# Minibinder variants against an ABM domain-containing protein

The target is an ABM domain-containing protein from Alphaproteobacteria.

Target sequence: MIIVTGSVHTQPETATELLALCLEHCARSRAEDGCIAHNVHADCDDPARLVFVEYWRDMGALKAHFALKESRNFVKAARRLSAGGTPMRIFKAEEVKAEG

Starting binder: DLHLSGEEFEYLKEIAKKVFKPDVVEEMMGEAREDPDFLYHAYVIVRFMAANGGVPVDLPRLQ

Predicted complex (target, then binder):
Amino acid sequence: MIIVTGSVHTQPETATELLALCLEHCARSRAEDGCIAHNVHADCDDPARLVFVEYWRDMGALKAHFALKESRNFVKAARRLSAGGTPMRIFKAEEVKAEG
Amino acid sequence: DLHLSGEEFEYLKEIAKKVFKPDVVEEMMGEAREDPDFLYHAYVIVRFMAANGGVPVDLPRLQ
């Protein structure tokens, strides 16, 4: 399983536009083969910061996601509208079960 | 911010060819050349996937 975290930092003038793009990107990504989950969340300690948490089946699914023009177009728009970059981290992960 | 020399950029492109199909590499690297913020994304993606594919990556580390 692959976990991706990322964030954008909204600005008052464009926050509504950036949020709408983030939500659209998440919805589009959830329809992709091998997307387990793709959601965006407000940071309670900094509400201008929006945090993505993504779960992908494998590296192949994540590679296919990055190969999509629509995904790259979202990244470019997010970079333009974000106040402080768009940091991203990628983890190779296995879920540890409490009963397993 | 990520800043790559011309030589480092071309090396990143060569590694990307081991991960993505040629047409995707050309589009992605062209986009990265024109947009330093997208270069950050391309670098993270390519480095991570190459490292997990057994391809050595000798590029600057991200902050």
């Amino acid at each position: 399983m692959i976990i991706v975290t990322g964030s954008v930092h909204t600005q008052p003038e464009t926050a509504t536009e950036l949020l709408a793009l983030c939500l659209e990107h998440c919805a589009r990504s959830r329809a992709e083969d091998g997307c387990i989950a793709h959601n965006v969340h407000a940071d309670c300690d900094d509400p201008a910061r929006l945090v993505f948490v993504e779960y992908w089946r494998d590296m192949g699914a994540l590679k296919a996601h990055f190969a999509l023009k629509e995904s790259r177009n979202f990244v470019k728009a997010a970079r333009r509208l974000s106040a402080g970059g768009t940091p991203m981290r990628i983890f190779k992960a296995e879920e540890v079960k409490a009963e397993g | 911010d990520l800043h790559l020399s011309g030589e480092e950029f071309e090396y990143l492109k060569e590694i990307a060819k081991k991960v993505f199909k040629p047409d995707v590499v050309e589009e992605m690297m062209g986009e990265a050349r024109e947009d330093p913020d997208f270069l950050y994304h391309a670098y993270v993606i390519v480095r991570f996937m190459a490292a997990n594919g057994g391809v050595p990556v000798d590029l600057p580390r991200l902050q």

All structures and binding outcomes here are computer predictions, not measurements.

## Trial 1: F20I and D35G

In the binder's loops, F20 rests against target K63 and F66, while D35 grazes target K76. What is the net effect of F20I with D35G on binding?

Prediction: A large net loss. No reliable pose emerges, and the starting binder remains the incumbent. Isoleucine may fit the loop poorly, but neither replacement is tested alone.

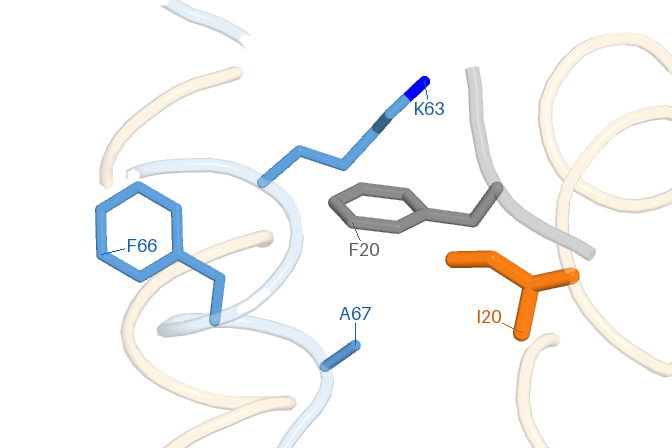
F20I overlaid on the earlier pose, with the old side chain gray, the new one orange, and target K63, F66 and A67 blue. Only one of the repeated predictions is pictured each time, with dashes for its possible hydrogen bonds; a bond that most other predictions lack is treated as absent in the text.

## Trial 2: V19Y and F48M

Binder V19, in helix 1, makes a backbone hydrogen bond to target K63. Binder F48, in helix 3, touches target I2, M59 and I90. Does V19Y with F48M impair binding?

Prediction: Yes, binding is impaired, and the pose becomes uncertain. Added bulk at 19 or the missing ring at 48 could be responsible.

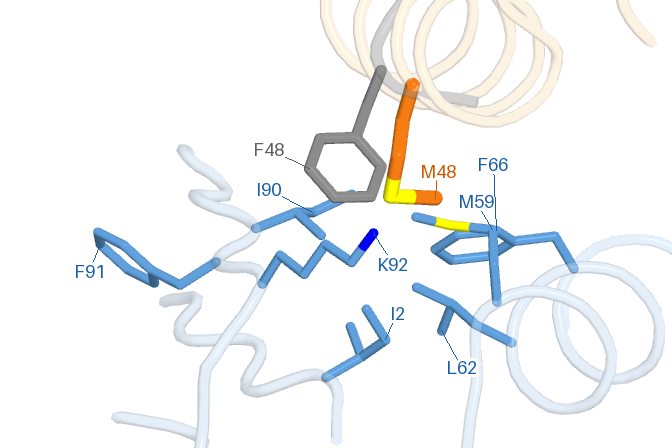
F48M beside target I2, M59 and I90.

## Trial 3: D37V and F48Q

On binder helix 3, D37 forms a salt bridge with target R79, and F48 covers target I2, M59 and I90. Is D37V with F48Q beneficial, detrimental or neutral?

Prediction: Strongly detrimental, with no dependable pose. Polar glutamine probably suits that hydrophobic patch poorly, though valine may contribute.

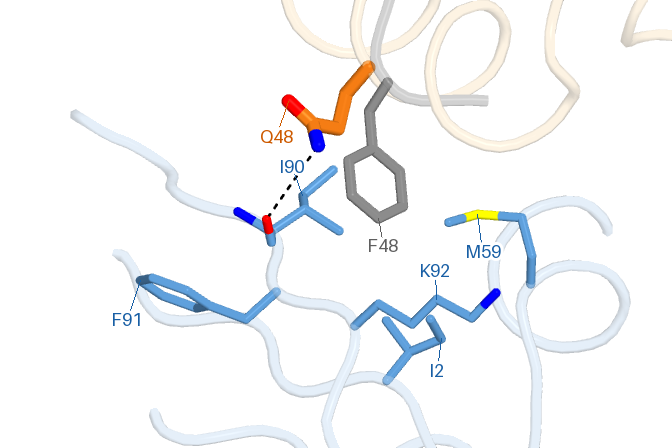
F48Q near target I2, M59 and I90.

## Trial 4: M28W and I45Q

Binder M28, in helix 2, meets target R72, while binder I45, in helix 3, meets target F66 and M88. What net effect does M28W with I45Q have?

Prediction: A net loss in binding, leaving the placement unresolved. Tryptophan may crowd the interface, or glutamine may bury an unpaired polar group.

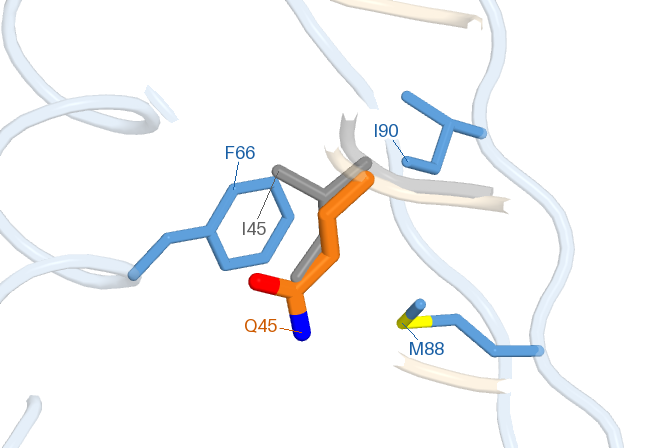
I45Q with target F66, M88 and I90.

## Trial 5: F48Y

This replacement adds a hydroxyl to the binder ring touching target I2, M59 and I90. Does F48Y impair binding?

Prediction: Yes, binding is weaker, and no clear pose is found. The hydroxyl may be costly to bury in this particular background.

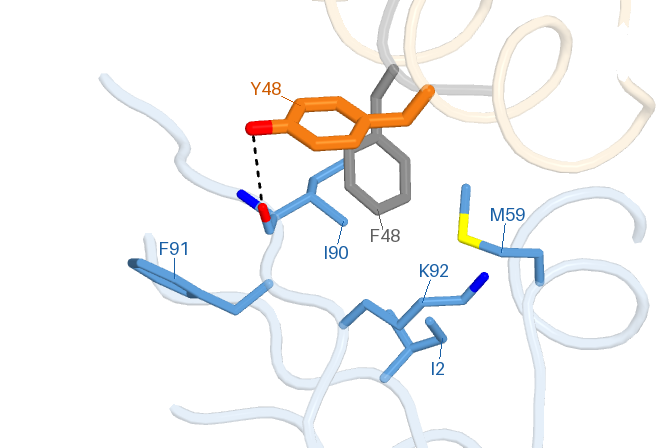
F48Y beside target I2, M59 and I90.

## Trial 6: D37G

Binder D37 lies against target R79 and pairs with its charge. Which label fits D37G: beneficial, detrimental or neutral?

Prediction: Beneficial, and the variant becomes the incumbent. G37 only brushes target R79, which now pairs with binder D1. Binder E27 adds packing against target R72, and binder M28 takes over from M49 at target F66. Removing the side chain may let the binder settle differently.

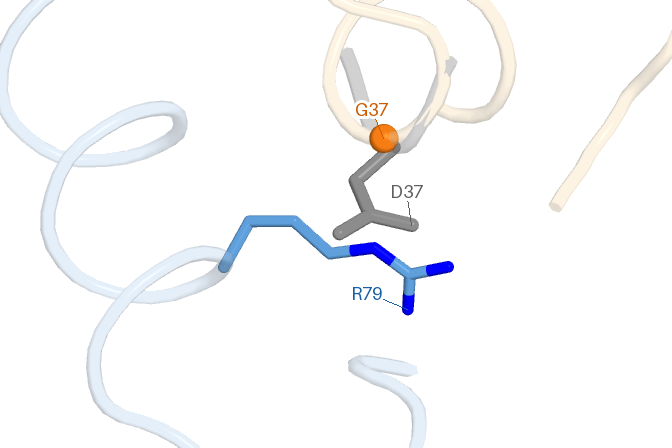
D37G next to target R79.

## Trial 7: Y40H and F48Y

In the starting pose, binder Y40, on helix 3, touches target P87 and hydrogen-bonds to the backbone of target M88. Binder F48 meets target I2, M59 and I90. What is the net effect of adding Y40H and F48Y to the incumbent?

Prediction: A large net gain in binding, and both replacements carry forward. H40 contacts target R79, Y48 contacts target I90, and binder G37 gains a backbone hydrogen bond to R79 as the D1 salt bridge disappears. Since F48Y alone hurts the starting binder, its effect may depend on G37 or H40, or H40 may outweigh its cost.

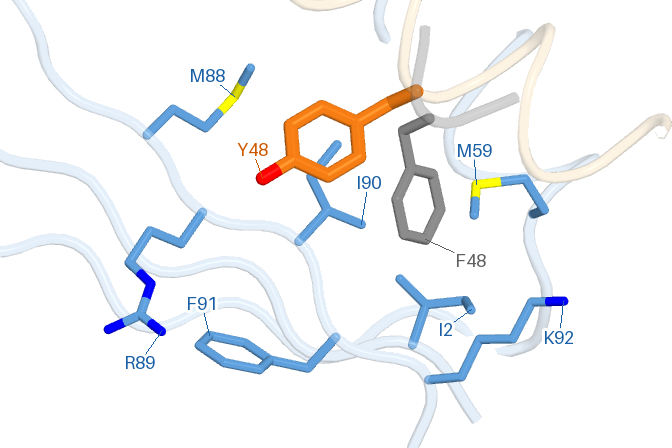
F48Y among target I2, M59, R89 and I90.

## Trial 8: H40W and Y48L

Binder H40 leans on target R79, and binder Y48 on target I90. Does H40W with Y48L impair binding?

Prediction: Yes, binding suffers. Both contacts survive, and W40 also reaches target T86, so the contacts do not explain the loss.

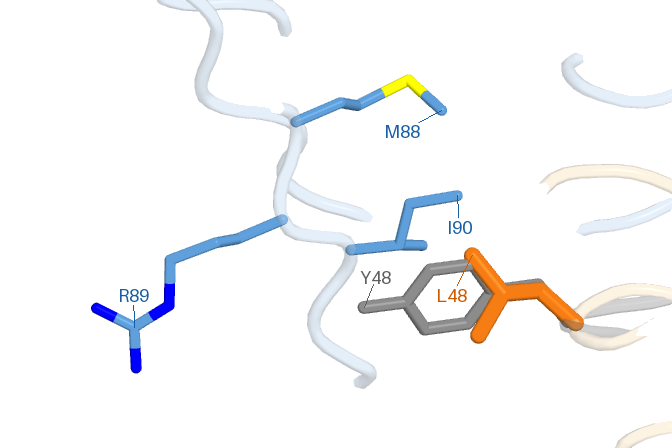
Y48L beside target M88, R89 and I90.

## Trial 9: F20V

Binder loop residue F20 now touches target K63, F66 and A67. Is F20V beneficial, detrimental or neutral?

Prediction: Strongly detrimental, without a trustworthy pose. Like isoleucine in trial 1, valine branches at the beta carbon, which this loop may tolerate poorly.

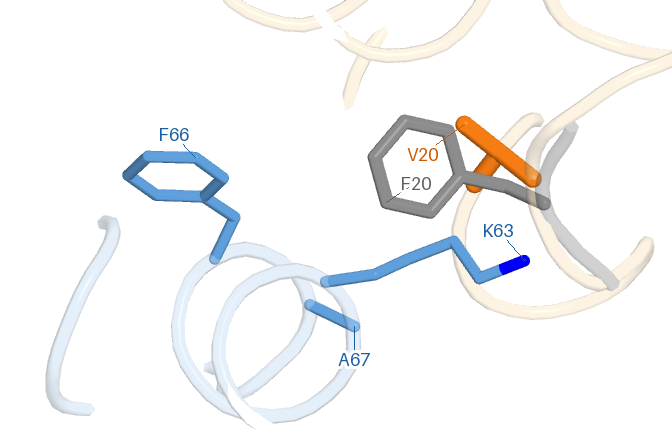
F20V overlaid on the earlier pose, near target K63, F66 and A67.

## Trial 10: F20M

The same binder ring, against target K63, F66 and A67, becomes methionine. What is the net effect of F20M?

Prediction: A net gain in binding, giving a new incumbent. M20 holds no consistent target contact, although binder Y48 now reaches target R89. The benefit may be indirect, with a flexible, unbranched side chain easing the fit elsewhere.

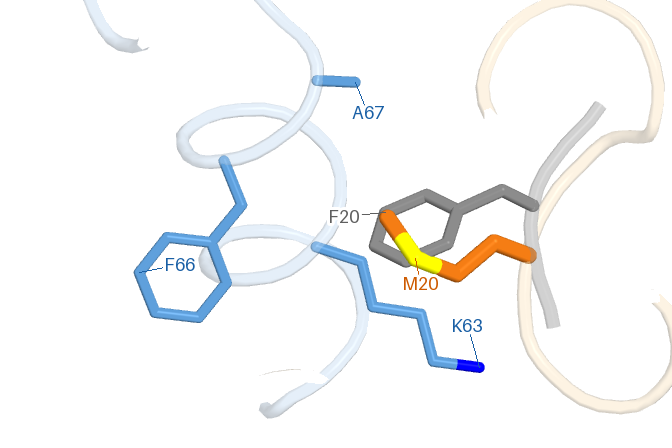
F20M with target K63, F66 and A67.

## Trial 11: E31H

Binder E31, in helix 2, lies against target R72 and K76 and forms salt bridges with both. Does E31H impair binding?

Prediction: Yes, severely, and the binder cannot be placed reliably. Histidine is mostly uncharged, so it probably cannot replace the glutamate's attraction to these basic residues.

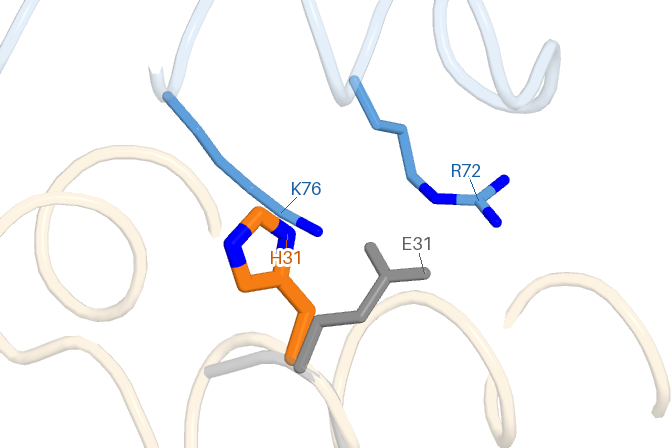
E31H overlaid on the earlier pose, beside target R72 and K76.

## Trial 12: N52Y and G53D

On binder helix 3, N52 touches target M59 and hydrogen-bonds to target K92, while G53 has no stable partner. Is N52Y with G53D beneficial, detrimental or neutral?

Prediction: Beneficial, and both join the incumbent. Y52 spreads over target I2, M59 and K92, and D53 forms a salt bridge with target K63, though binder M49 leaves target M59 and F66. Broader packing, the new charge pair or both could explain the gain.

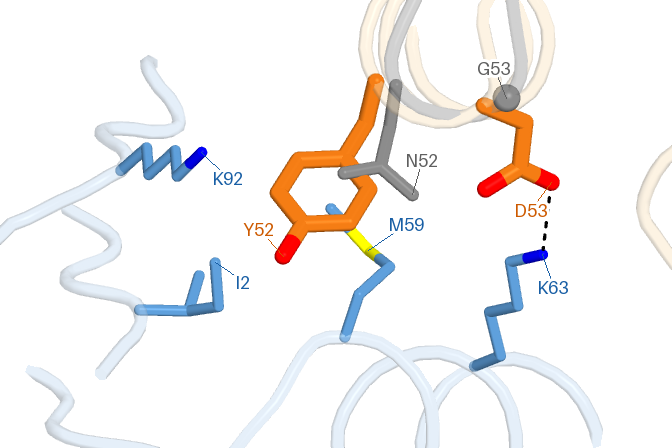
N52Y and G53D with target I2, M59, K63 and K92.

## Trial 13: E31W

Binder E31 now makes salt bridges with target K69, R72 and K76. What net effect does E31W have?

Prediction: A large net loss in binding. W31 lies against target R72 and K76, and binder E27 pairs with target K69, but these contacts apparently cannot compensate for the missing charge.

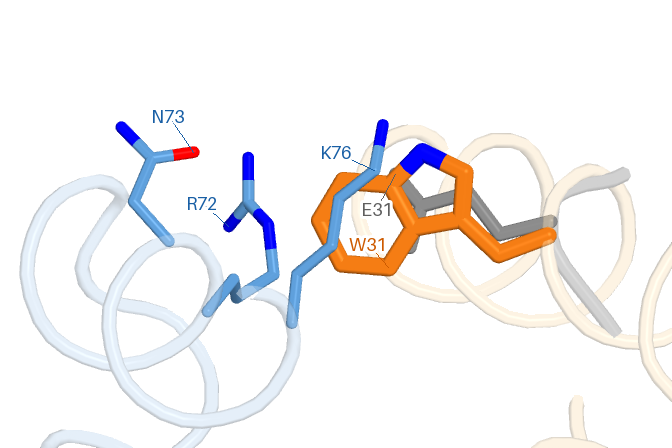
E31W near target R72, N73 and K76, with the old binder overlaid on the new pose.

## Trial 14: H41F

Binder H41, in helix 3, touches target V75. Does H41F impair binding?

Prediction: No, binding is about the same, and the incumbent stays. F41 reaches target F66, V75 and M88, but binder M20 and H40 lose contact with target A67 and R79, respectively. These changes may cancel out.

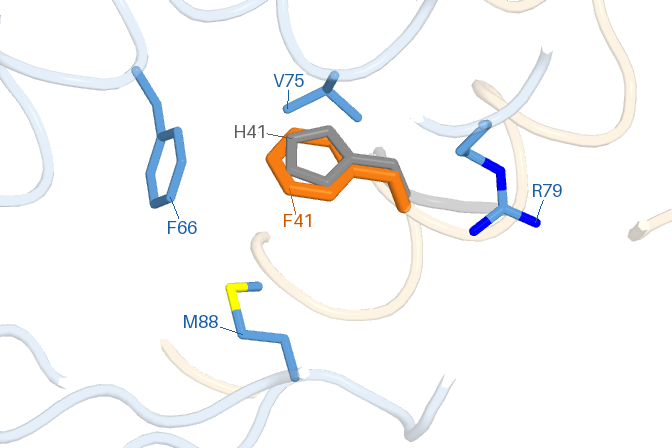
H41F among target F66, V75, R79 and M88.

## Trial 15: V19W

Binder V19 holds target K63 through a backbone hydrogen bond. Which label fits V19W: beneficial, detrimental or neutral?

Prediction: Strongly detrimental. W19 presses against target K63, but the hydrogen bond is gone. A bulky ring may displace the backbone, which would also fit the loss involving V19Y in trial 2.

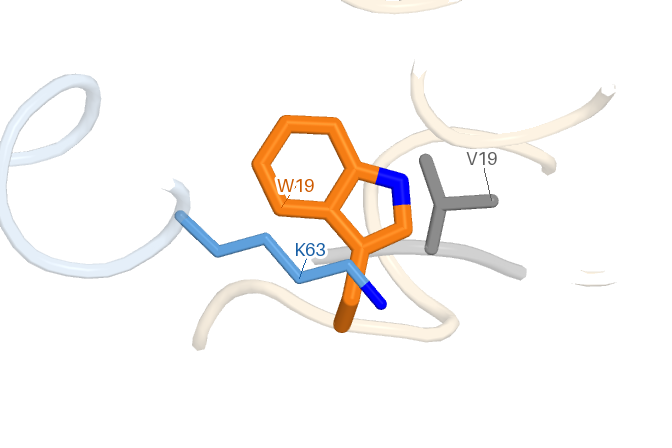
V19W next to target K63.

## Trial 16: E31R and D53S

Binder E31 pairs with target K69, R72 and K76, and binder D53 with target K63. What is the net effect of E31R with D53S?

Prediction: A large net loss in binding. The pose changes, and neither new residue keeps a lasting target contact. Arginine is probably repelled by the basic cluster, although its effect cannot be separated from that of D53S.

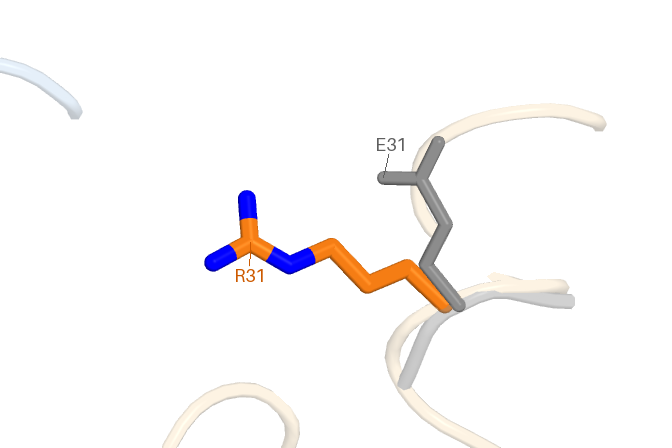
E31R with the old binder overlaid on the new pose and no target residue near enough to draw.

## What the predictions favor

The best design comes from trial 12 and carries F20M, D37G, Y40H, F48Y, N52Y and G53D. Its interface is confidently modelled, and its predicted binding is far better than the starting binder's.

Final binder: DLHLSGEEFEYLKEIAKKVMKPDVVEEMMGEAREDPGFLHHAYVIVRYMAAYDGVPVDLPRLQ

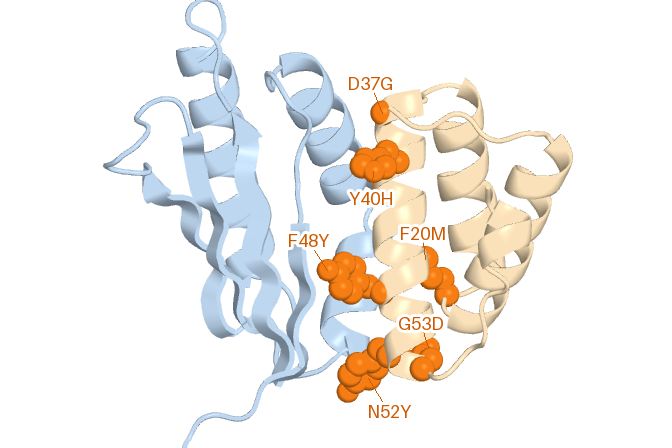
The final complex, with the target pale blue, the binder pale orange and side chains that differ from the start as orange spheres.

The predictions favor acidic binder residues facing the target's basic side chains. E31, opposite target K69, R72 and K76, is the clearest case, while binder E27 and D53 pair with target R72 and K63.

They also favor hydrophobic or aromatic coverage from binder helix 3: F38 against target V75, I45 against target F66 and M88, Y48 against target R89 and I90, and Y52 against target I2 and M59. Support for both tyrosines comes only from paired replacements. Binder G37 and H40 accommodate target R79, and position 41 accepts histidine or phenylalanine. Compact valine at binder position 19 and flexible methionine at 20 fare best among the residues tried.

The modelled losses argue against removing the binder's negative charge at 31, placing large rings at 19 or using beta-branched residues at 20. Less certainly, they also argue against glutamine at 45 or 48.